Student: The target is inosine/xanthosine triphosphatase, with this sequence: MNKMIVVVGSENKAKIRATQMGFDLAFKEKCEVTVVGVKANSLVSDQPMSDSECIVGAINRAKEALSKCPDAEYGIGMEGGVHNIKEPIDRWYECGWIAVVKKGEPDSNVGVASTARFELPPKVIYEIVENKKELAQIMDELTNKSDVRSNEGAMGIYTNSILHRDHIYSHGLIFALSRFISPKELW

The starting minibinder is: SRLERIFEREEQLQSEASEAVDAAGVVDGDDDGPGDGNDSPAVRELKRAAVEVYEIALKLANAESVSEDQLDEADRLLDKFEEALAAFKAQ

The two are predicted to dock like this:
């Protein structure tokens, strides 16, 4: 069985676990996958406010990670943020974006997909916009807990711990891998 | 080609920007702990300029054809990004 190194542009353990889970599933019985996390800069704001900004940040992390780990076959970036769906409902949502950069491939072949989206209440959006707070900080304040929510995220809070960040990001990662793992003739 | 030089320039500036923010100790908000939350005006302008360049570069990378106006805009955004990086390094 071939061995493969994958680098993720984050030292966050949930992002590293999500990457391991997604690659283990996608390359089941093909490769033994080892995931390494490295620090990478998003070069976007600390609280992205659009899908475009999240996608840019995720790609930047993936590319920097791959440059720092030249033995890796894939570089991975994950960037969370919020966005407004103005029409028809005018509500705000959170999701993460995942970027997959394959070594030796041009930017036009980057894989990009999101996690599932969930709604954020207006009071949370108010705190982000008016008080310039990050979502994790707001969740800590609203639940009156320390650090537990940084592992669960807002997704865990608003689903009563039914869904977990690592599983949702691994799910989205498999979609971001689709152009690399599905039959080539379909693309 | 002009398009290839744009992509090469974009890649170089992104690498230089990442190195510069690391050297200055700018904290990235990657859920590992509190970001400093207080980017200087120079850092905010650098990040905004970087996003604009990458957005157009990705758009051009995925286009079937590219107009002279699009190439001119990419060059303008690259110039803006380079200026923002120089200003950040000068502080």
């Amino acid at each position: 069985m071939n061995k493969m190194i994958v680098v993720v542009g984050s030292e966050n353990k949930a992002k590293i676990r999500a990457t391991q889970m997604g690659f283990d599933l996608a390359f089941k019985e093909k490769c033994e996958v080892t995931v390494v996390g490295v620090k990478a800069n998003s070069l976007v704001s600390d609280q992205p406010m659009s899908d475009s900004e999240c996608i840019v940040g995720a790609i930047n992390r993936a590319k920097e990670a791959l440059s720092k780990c030249p033995d890796a076959e894939y570089g991975i970036g994950m960037e969370g943020g919020v966005h407004n769906i103005k029409e028809p409902i005018d509500r705000w949502y959170e999701c993460g974006w995942i970027a997959v950069v394959k070594k030796g491939e041009p930017d036009s072949n980057v894989g990009v997909a999101s996690t599932a989206r969930f709604e954020l209440p207006p009071k949370v959006i108010y705190e982000i916009v008016e008080n310039k707070k990050e979502l994790a900080q707001i969740m800590d304040e609203l639940t009156n807990k320390s650090d537990v929510r940084s592992n669960e995220g807002a997704m865990g809070i608003y689903t009563n711990s039914i869904l977990h960040r690592d599983h949702i990001y691994s799910h989205g990662l498999i979609f971001a891998l689709s152009r690399f793992i599905s039959p080539k003739e379909l693309w | 080609s002009r398009l290839e030089r744009i992509f090469e320039r974009e890649e170089q500036l992104q690498s230089e920007a990442s190195e510069a923010v690391d050297a200055a100790g700018v904290v990235d908000g990657d859920d590992d702990g509190p970001g400093d939350g207080n980017d200087s005006p120079a850092v905010r302008e650098l990040k905004r300029a970087a996003v604009e360049v990458y957005e157009i570069a990705l758009k051009l990378a995925n286009a079937e054809s590219v107009s002279e106006d699009q190439l001119d805009e990419a060059d303008r955004l690259l110039d803006k990004f380079e200026e923002a990086l120089a200003a950040f390094k000068a502080q």

All structures and binding effects here are computed, not measured.

In the binder's loop, Asp32 sits near the target's like-charged Glu11. Can you tell me whether D32L damages the interface?

Tutor: No, predicted binding holds. Leu32 removes that charge pairing and rests against target Asn12, but neither seems to matter much. The starting design remains the current lead.

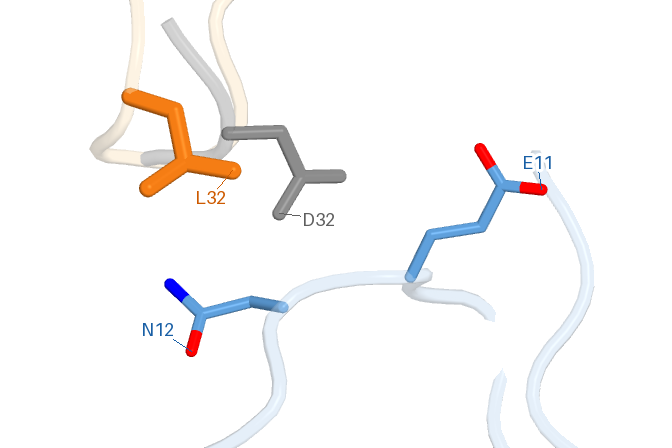
D32L beside target Glu11 and Asn12, with the old side chain gray, the new one orange and target residues blue. The close-ups each come from a single predicted structure, whose polar contacts are dashed; the text goes by what most predictions agree on, which may be fewer bonds.

Student: Loop residue Gly29 hydrogen-bonds through its backbone to target Asp46. Is G29N predicted to strengthen or weaken binding?

Tutor: Predicted to strengthen it. Asn29 lies against target Asp46 and Glu134 and hydrogen-bonds to the latter. A neutral amide probably suits this acidic spot because it donates hydrogen bonds without adding negative charge. This design becomes the current lead.

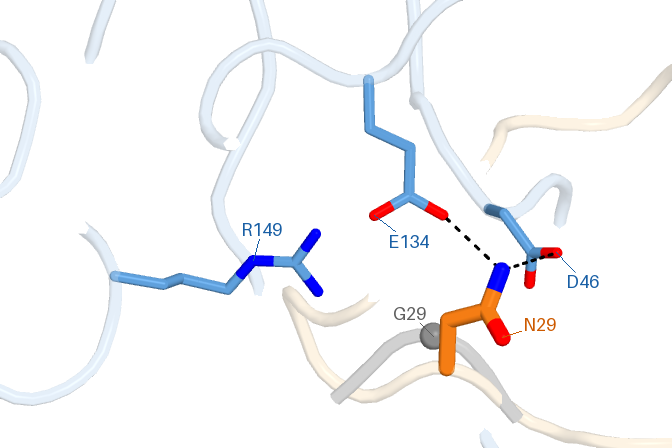
G29N with target Asp46, Glu134 and Arg149.

Student: On the binder's first helix, Gln14 only grazes target Leu43, Asn60 and Glu64. Does Q14R weaken binding?

Tutor: No, it greatly strengthens predicted binding, and joins G29N in the current lead. Arg14's own surroundings don't explain this, as it lies near the target's positive Lys63. Elsewhere, binder Tyr54 gains a hydrogen bond to Lys63, binder Leu58 and Ala61 meet target Asp107, and binder Glu10 and Glu11 no longer sit near that acid. Arginine may help the helices settle more favorably.

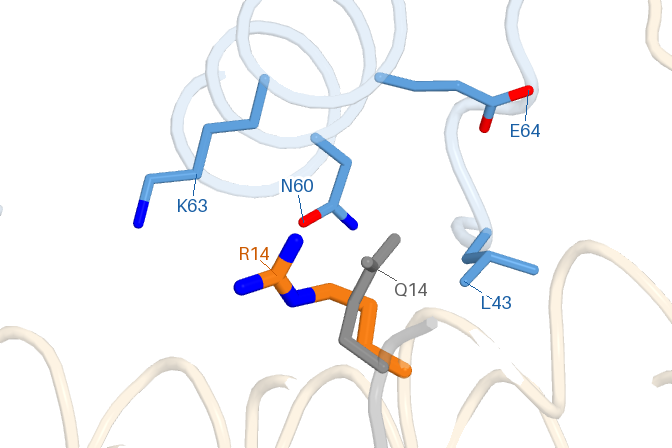
Q14R with target Leu43, Asn60, Lys63 and Glu64.

Student: Leu58, on the second helix, rests on target Ile59 and Asp107. What does L58D do to affinity?

Tutor: It sharply lowers predicted affinity. Asp58 makes no lasting contact, and binder Val51 and Tyr54 lose contacts too. An acid is probably a poor neighbor for both a hydrophobic isoleucine and another acid.

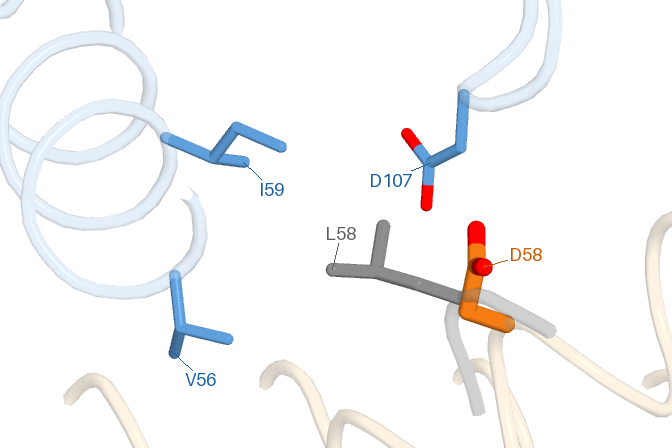
L58D with target Val56, Ile59 and Asp107.

Student: Val27, in the loop, just brushes target Asp46. Would V27I harm the interface?

Tutor: No, binding is expected to hold. Ile27 makes the same glancing contact, so the extra carbon apparently has little to do. The current lead keeps valine.

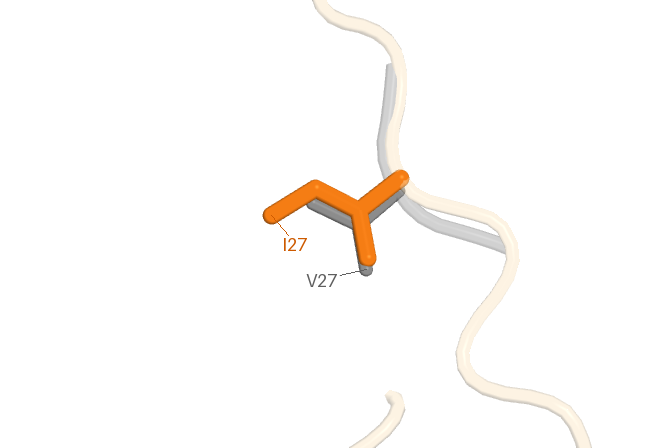
V27I, with no target residue close enough to draw.

Student: Arg44, on the binder's second helix, has no stable partner on the target. Is R44V predicted to strengthen or weaken binding?

Tutor: Neither; predicted binding stays about the same. The valine finds no partner either, suggesting that this position lies outside the interface. The change is not kept.

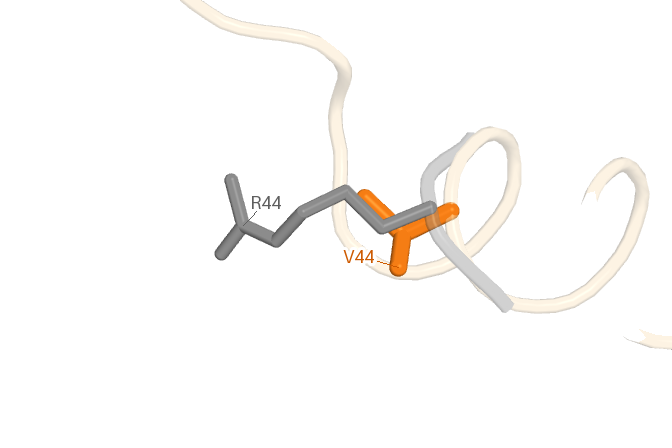
R44V, with no target residue in drawing range.

Student: Tyr54, on the same helix, touches target Val56, Ile59, Asn60 and Asp107, and hydrogen-bonds to Lys63 and Asp107. Does Y54L weaken binding?

Tutor: No, modelled binding looks unaffected. Leu54 loses the hydrogen bonds but still covers Val56 and Ile59. Binder Arg14 now leans on target Asn60 and Lys63, and binder Val51 on Val56, so packing may make up the difference. Tyrosine stays in the current lead.

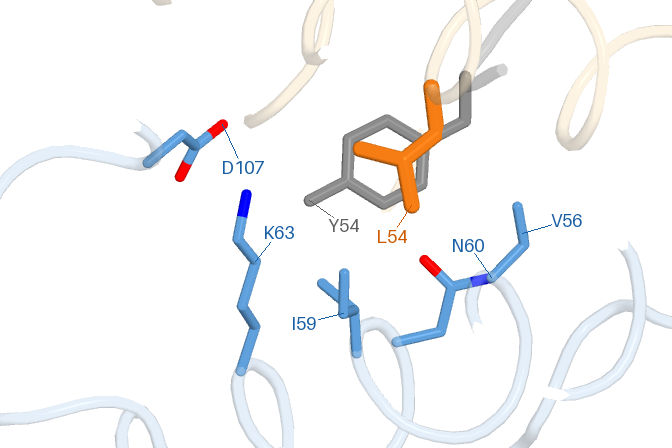
Y54L with target Val56, Ile59, Asn60, Lys63 and Asp107.

Student: Ala17, on the first helix, hardly reaches target Leu43. What does A17L do to affinity?

Tutor: Nothing meaningful; computed affinity holds steady. Binder Leu17, Arg14 and Ser18 all settle against Leu43, but binder Lys47 loses its salt bridge to target Asp46. The gains and loss may cancel, and alanine stays.

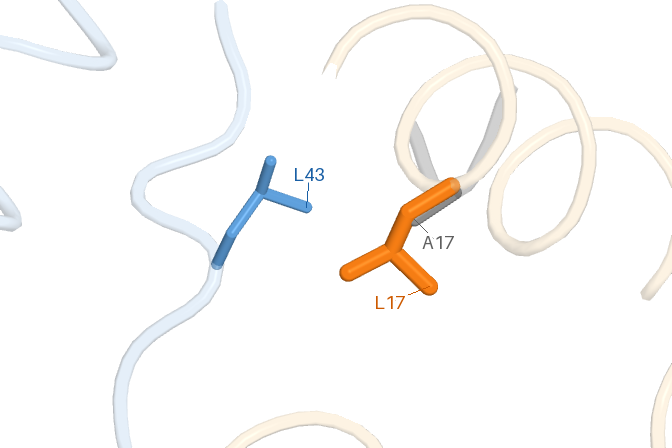
A17L beside target Leu43.

Student: Loop residue Asp30 hydrogen-bonds to target Ser10 and forms salt bridges with Lys15 and Arg61. Can you tell me whether D30Y damages the interface?

Tutor: Yes, predicted binding suffers. Tyr30 lodges at a different patch, touching target residues including Pro48, Gly80 and Leu135 and hydrogen-bonding to Asp46, Gly81 and Glu94. The salt bridges vanish, as do the hydrogen bonds from binder Asp28 to target Ser42 and binder Asn29 to target Glu134. The new packing apparently cannot replace that polar network.

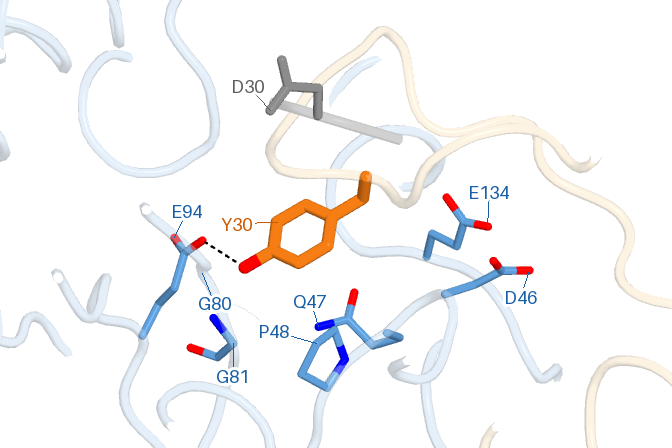
D30Y, with the old binder laid onto the new pose, near target Asp46, Pro48, Gly81, Glu94 and Glu134.

Student: Back to binder Leu58, against target Ile59 and Asp107. Is L58E predicted to strengthen or weaken binding?

Tutor: Predicted to weaken it greatly. Glu58 holds no steady contact, and binder Tyr54 loses its hydrogen bonds. The longer acid fares like the shorter one, which points to charge and lost hydrophobic packing rather than reach.

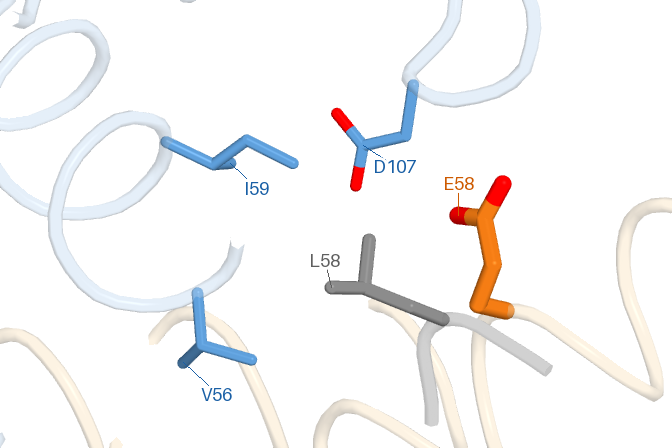
L58E with target Val56, Ile59 and Asp107.

Student: Binder Arg14 sits close to the target's like-charged Lys63. Does R14F weaken binding?

Tutor: Yes, the predicted loss is large, even though Phe14 lies against target Leu43, Asn60 and Glu64. Target Asp107 loses its hydrogen bond with binder Tyr54 and its contact with Leu58, and has binder Glu10 nearby again. Since glutamine also fares much worse than arginine, the positive charge may help this acidic binder sit near Asp107.

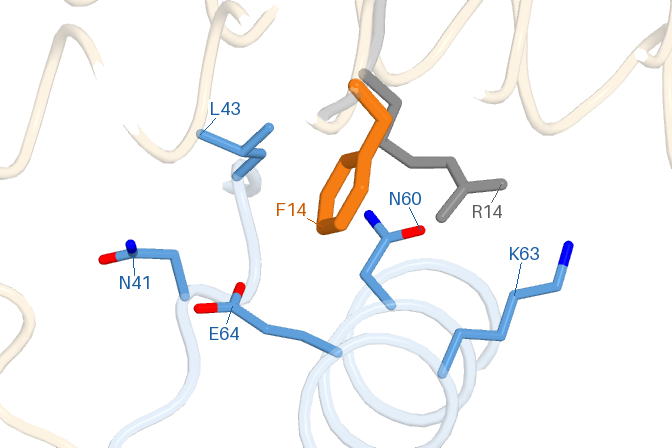
R14F with target Asn41, Leu43, Asn60, Lys63 and Glu64.

Student: Pro34, in the loop, makes no lasting target contact. What does P34H do to affinity?

Tutor: Predicted affinity hardly moves. His34 doesn't engage the target either, and a new hydrogen bond from binder Asn29 to the backbone of target Asp46 brings no evident benefit. Proline stays.

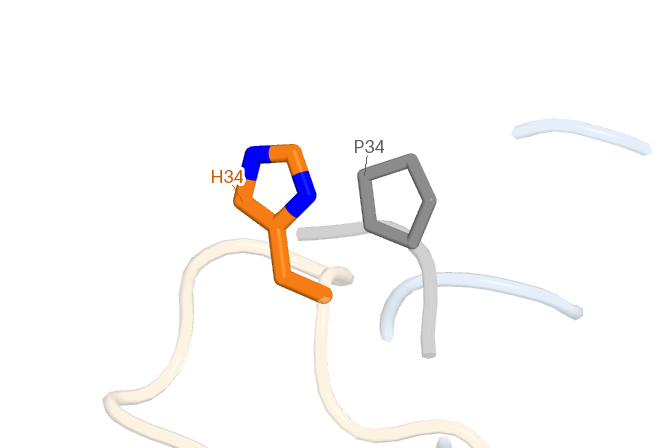
P34H, with the old binder overlaid on the new pose and no target residue near enough to draw.

Student: Would P34S, at that same unengaged proline, damage the interface?

Tutor: No, binding is predicted to hold. Ser34 stays free, while binder Asn29, Asp30 and Asp31 pick up contacts with target Asp46, Asn12 and Lys15, respectively. The loop seems able to adjust with little gain or cost, and the current lead stands.

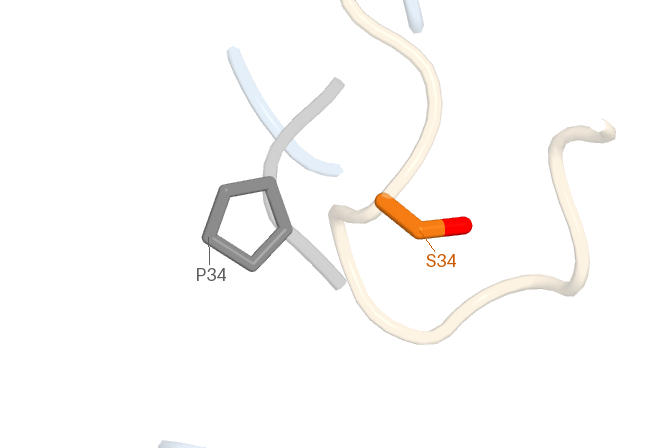
P34S, with the old binder overlaid on the new pose and no target residue in drawing range.

Student: Val51, on the second helix, sits against target Val44. Is V51S predicted to strengthen or weaken binding?

Tutor: Predicted to weaken it. Ser51 only skims target Leu43, Val44 and Val56. Serine is probably too small and polar to cover this hydrophobic patch.

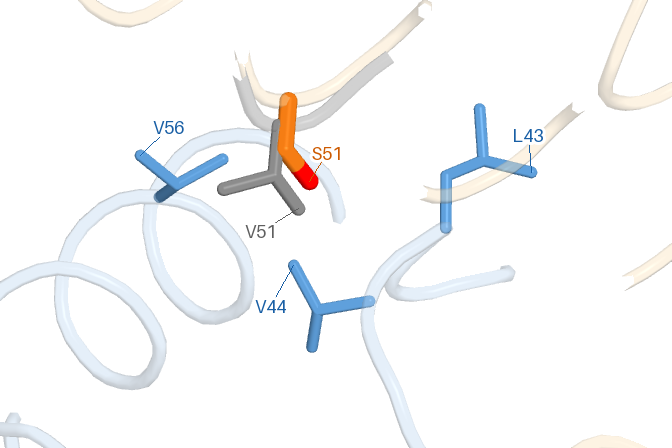
V51S with target Leu43, Val44 and Val56.

Student: Binder Ala17 still only grazes target Leu43. Does A17K weaken binding?

Tutor: Yes, predicted binding drops steeply. Lys17 makes no more of Leu43 than alanine does. Binder Ser18 and Lys47 lose hydrogen bonds to target Asn41 and Val44, and binder Asp30 loses its salt bridge to target Lys15. Leucine is tolerated here, so the likelier problem is charge beside a hydrophobic residue, rather than size.

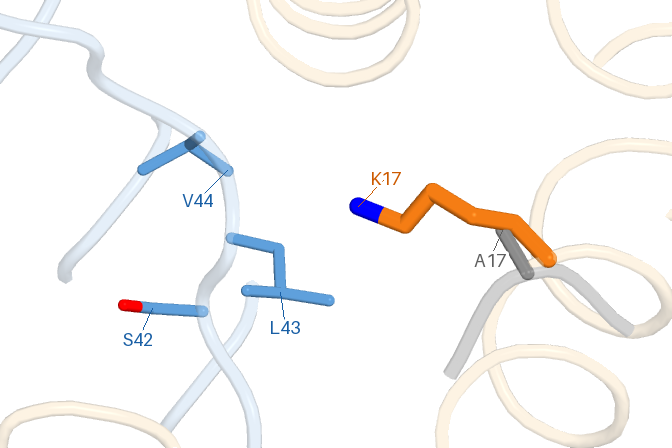
A17K with target Ser42, Leu43 and Val44.

Student: Binder Tyr54 covers target Val56, Ile59 and Asn60 and hydrogen-bonds to Lys63 and Asp107. What does Y54F do to affinity?

Tutor: Nothing meaningful to computed affinity. Phe54 lacks those hydrogen bonds and nestles against target Leu43, Val56 and Asn60, while binder Arg14 again meets Asn60 and Lys63. As with leucine, hydrophobic bulk seems sufficient. The current lead is unchanged.

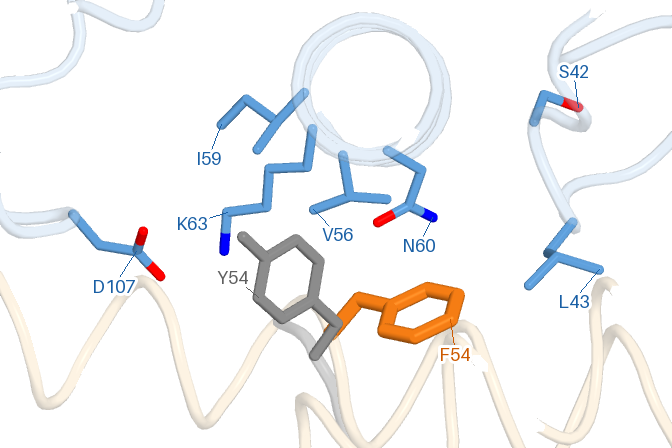
Y54F with target Leu43, Val56, Ile59, Asn60, Lys63 and Asp107.

Student: Lys47, on the second helix, lies along target Leu43 and Val44, hydrogen-bonds to the Val44 backbone and forms a salt bridge with Asp46. Can you tell me whether K47W damages the interface?

Tutor: Yes, predicted binding suffers badly. Trp47 keeps the packing but loses both polar links, and binder Asp28 now sits near the like-charged Asp46. Lysine's amino group probably anchors this stretch and offsets the nearby acids, which tryptophan cannot do.

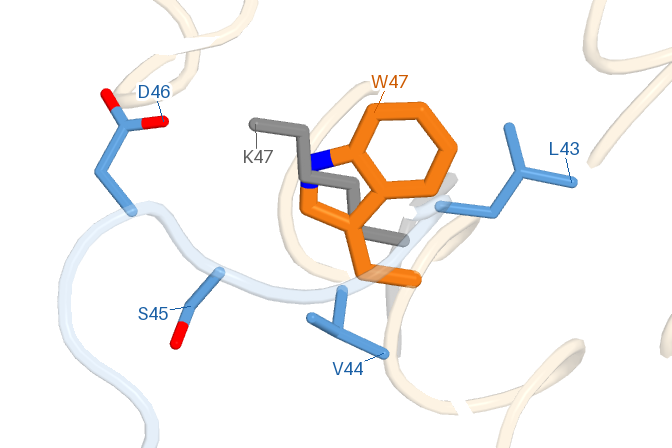
K47W with target Leu43, Val44, Ser45 and Asp46.

Student: The binder's loop residue Asp39 lies near another acid, target Asp46. Is D39A predicted to strengthen or weaken binding?

Tutor: Neither; predicted binding is about the same. Ala39 has no stable target contact. Any repulsion it relieves is probably mild, and the change is not kept.

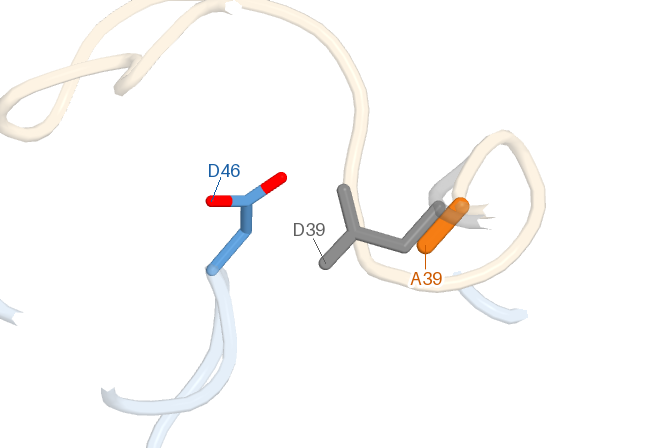
D39A near target Asp46.

Student: Which design comes out best overall?

Tutor: G29N/Q14R, which is predicted to bind far better than the start and has a confidently modelled interface. Its sequence is: SRLERIFEREEQLRSEASEAVDAAGVVDNDDDGPGDGNDSPAVRELKRAAVEVYEIALKLANAESVSEDQLDEADRLLDKFEEALAAFKAQ

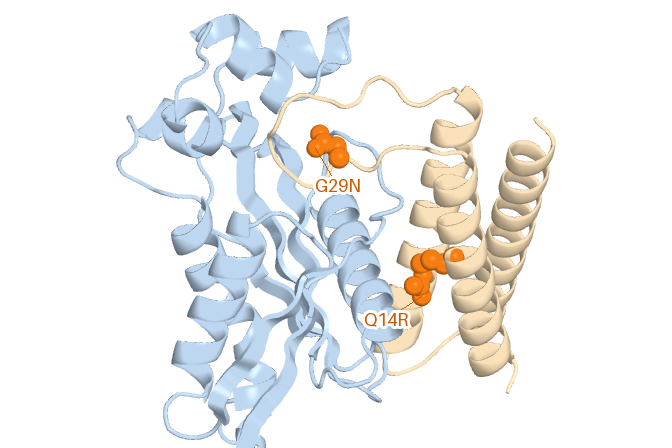
The final complex, with the target pale blue, the binder pale orange and the G29N/Q14R side chains as orange spheres.

Student: What does this target want from a binder?

Tutor: The predictions favor a hydrophobic helix face supported by polar anchors. On the second helix, binder Val51 and Leu58 cover target Val44 and Ile59, and position 54 accepts tyrosine, phenylalanine or leucine. Binder Lys47 adds a positive hydrogen-bond donor for target Val44 and Asp46.

In the binder's loop, they favor an amide at 29 for target Glu134 and an acid at 30 for target Lys15 and Arg61. On the first helix, they favor arginine at 14, apparently for indirect reasons. Binder Ser18, Asp22, Asp28 and Glu55 also form hydrogen bonds, though no change tests them.

They argue against acids at binder position 58, serine at 51, lysine at 17, and trading the charges at 14, 30 or 47 for aromatic rings, even when the ring touches more of the target. The changes at peripheral positions 27, 32, 34, 39 and 44 make little predicted difference.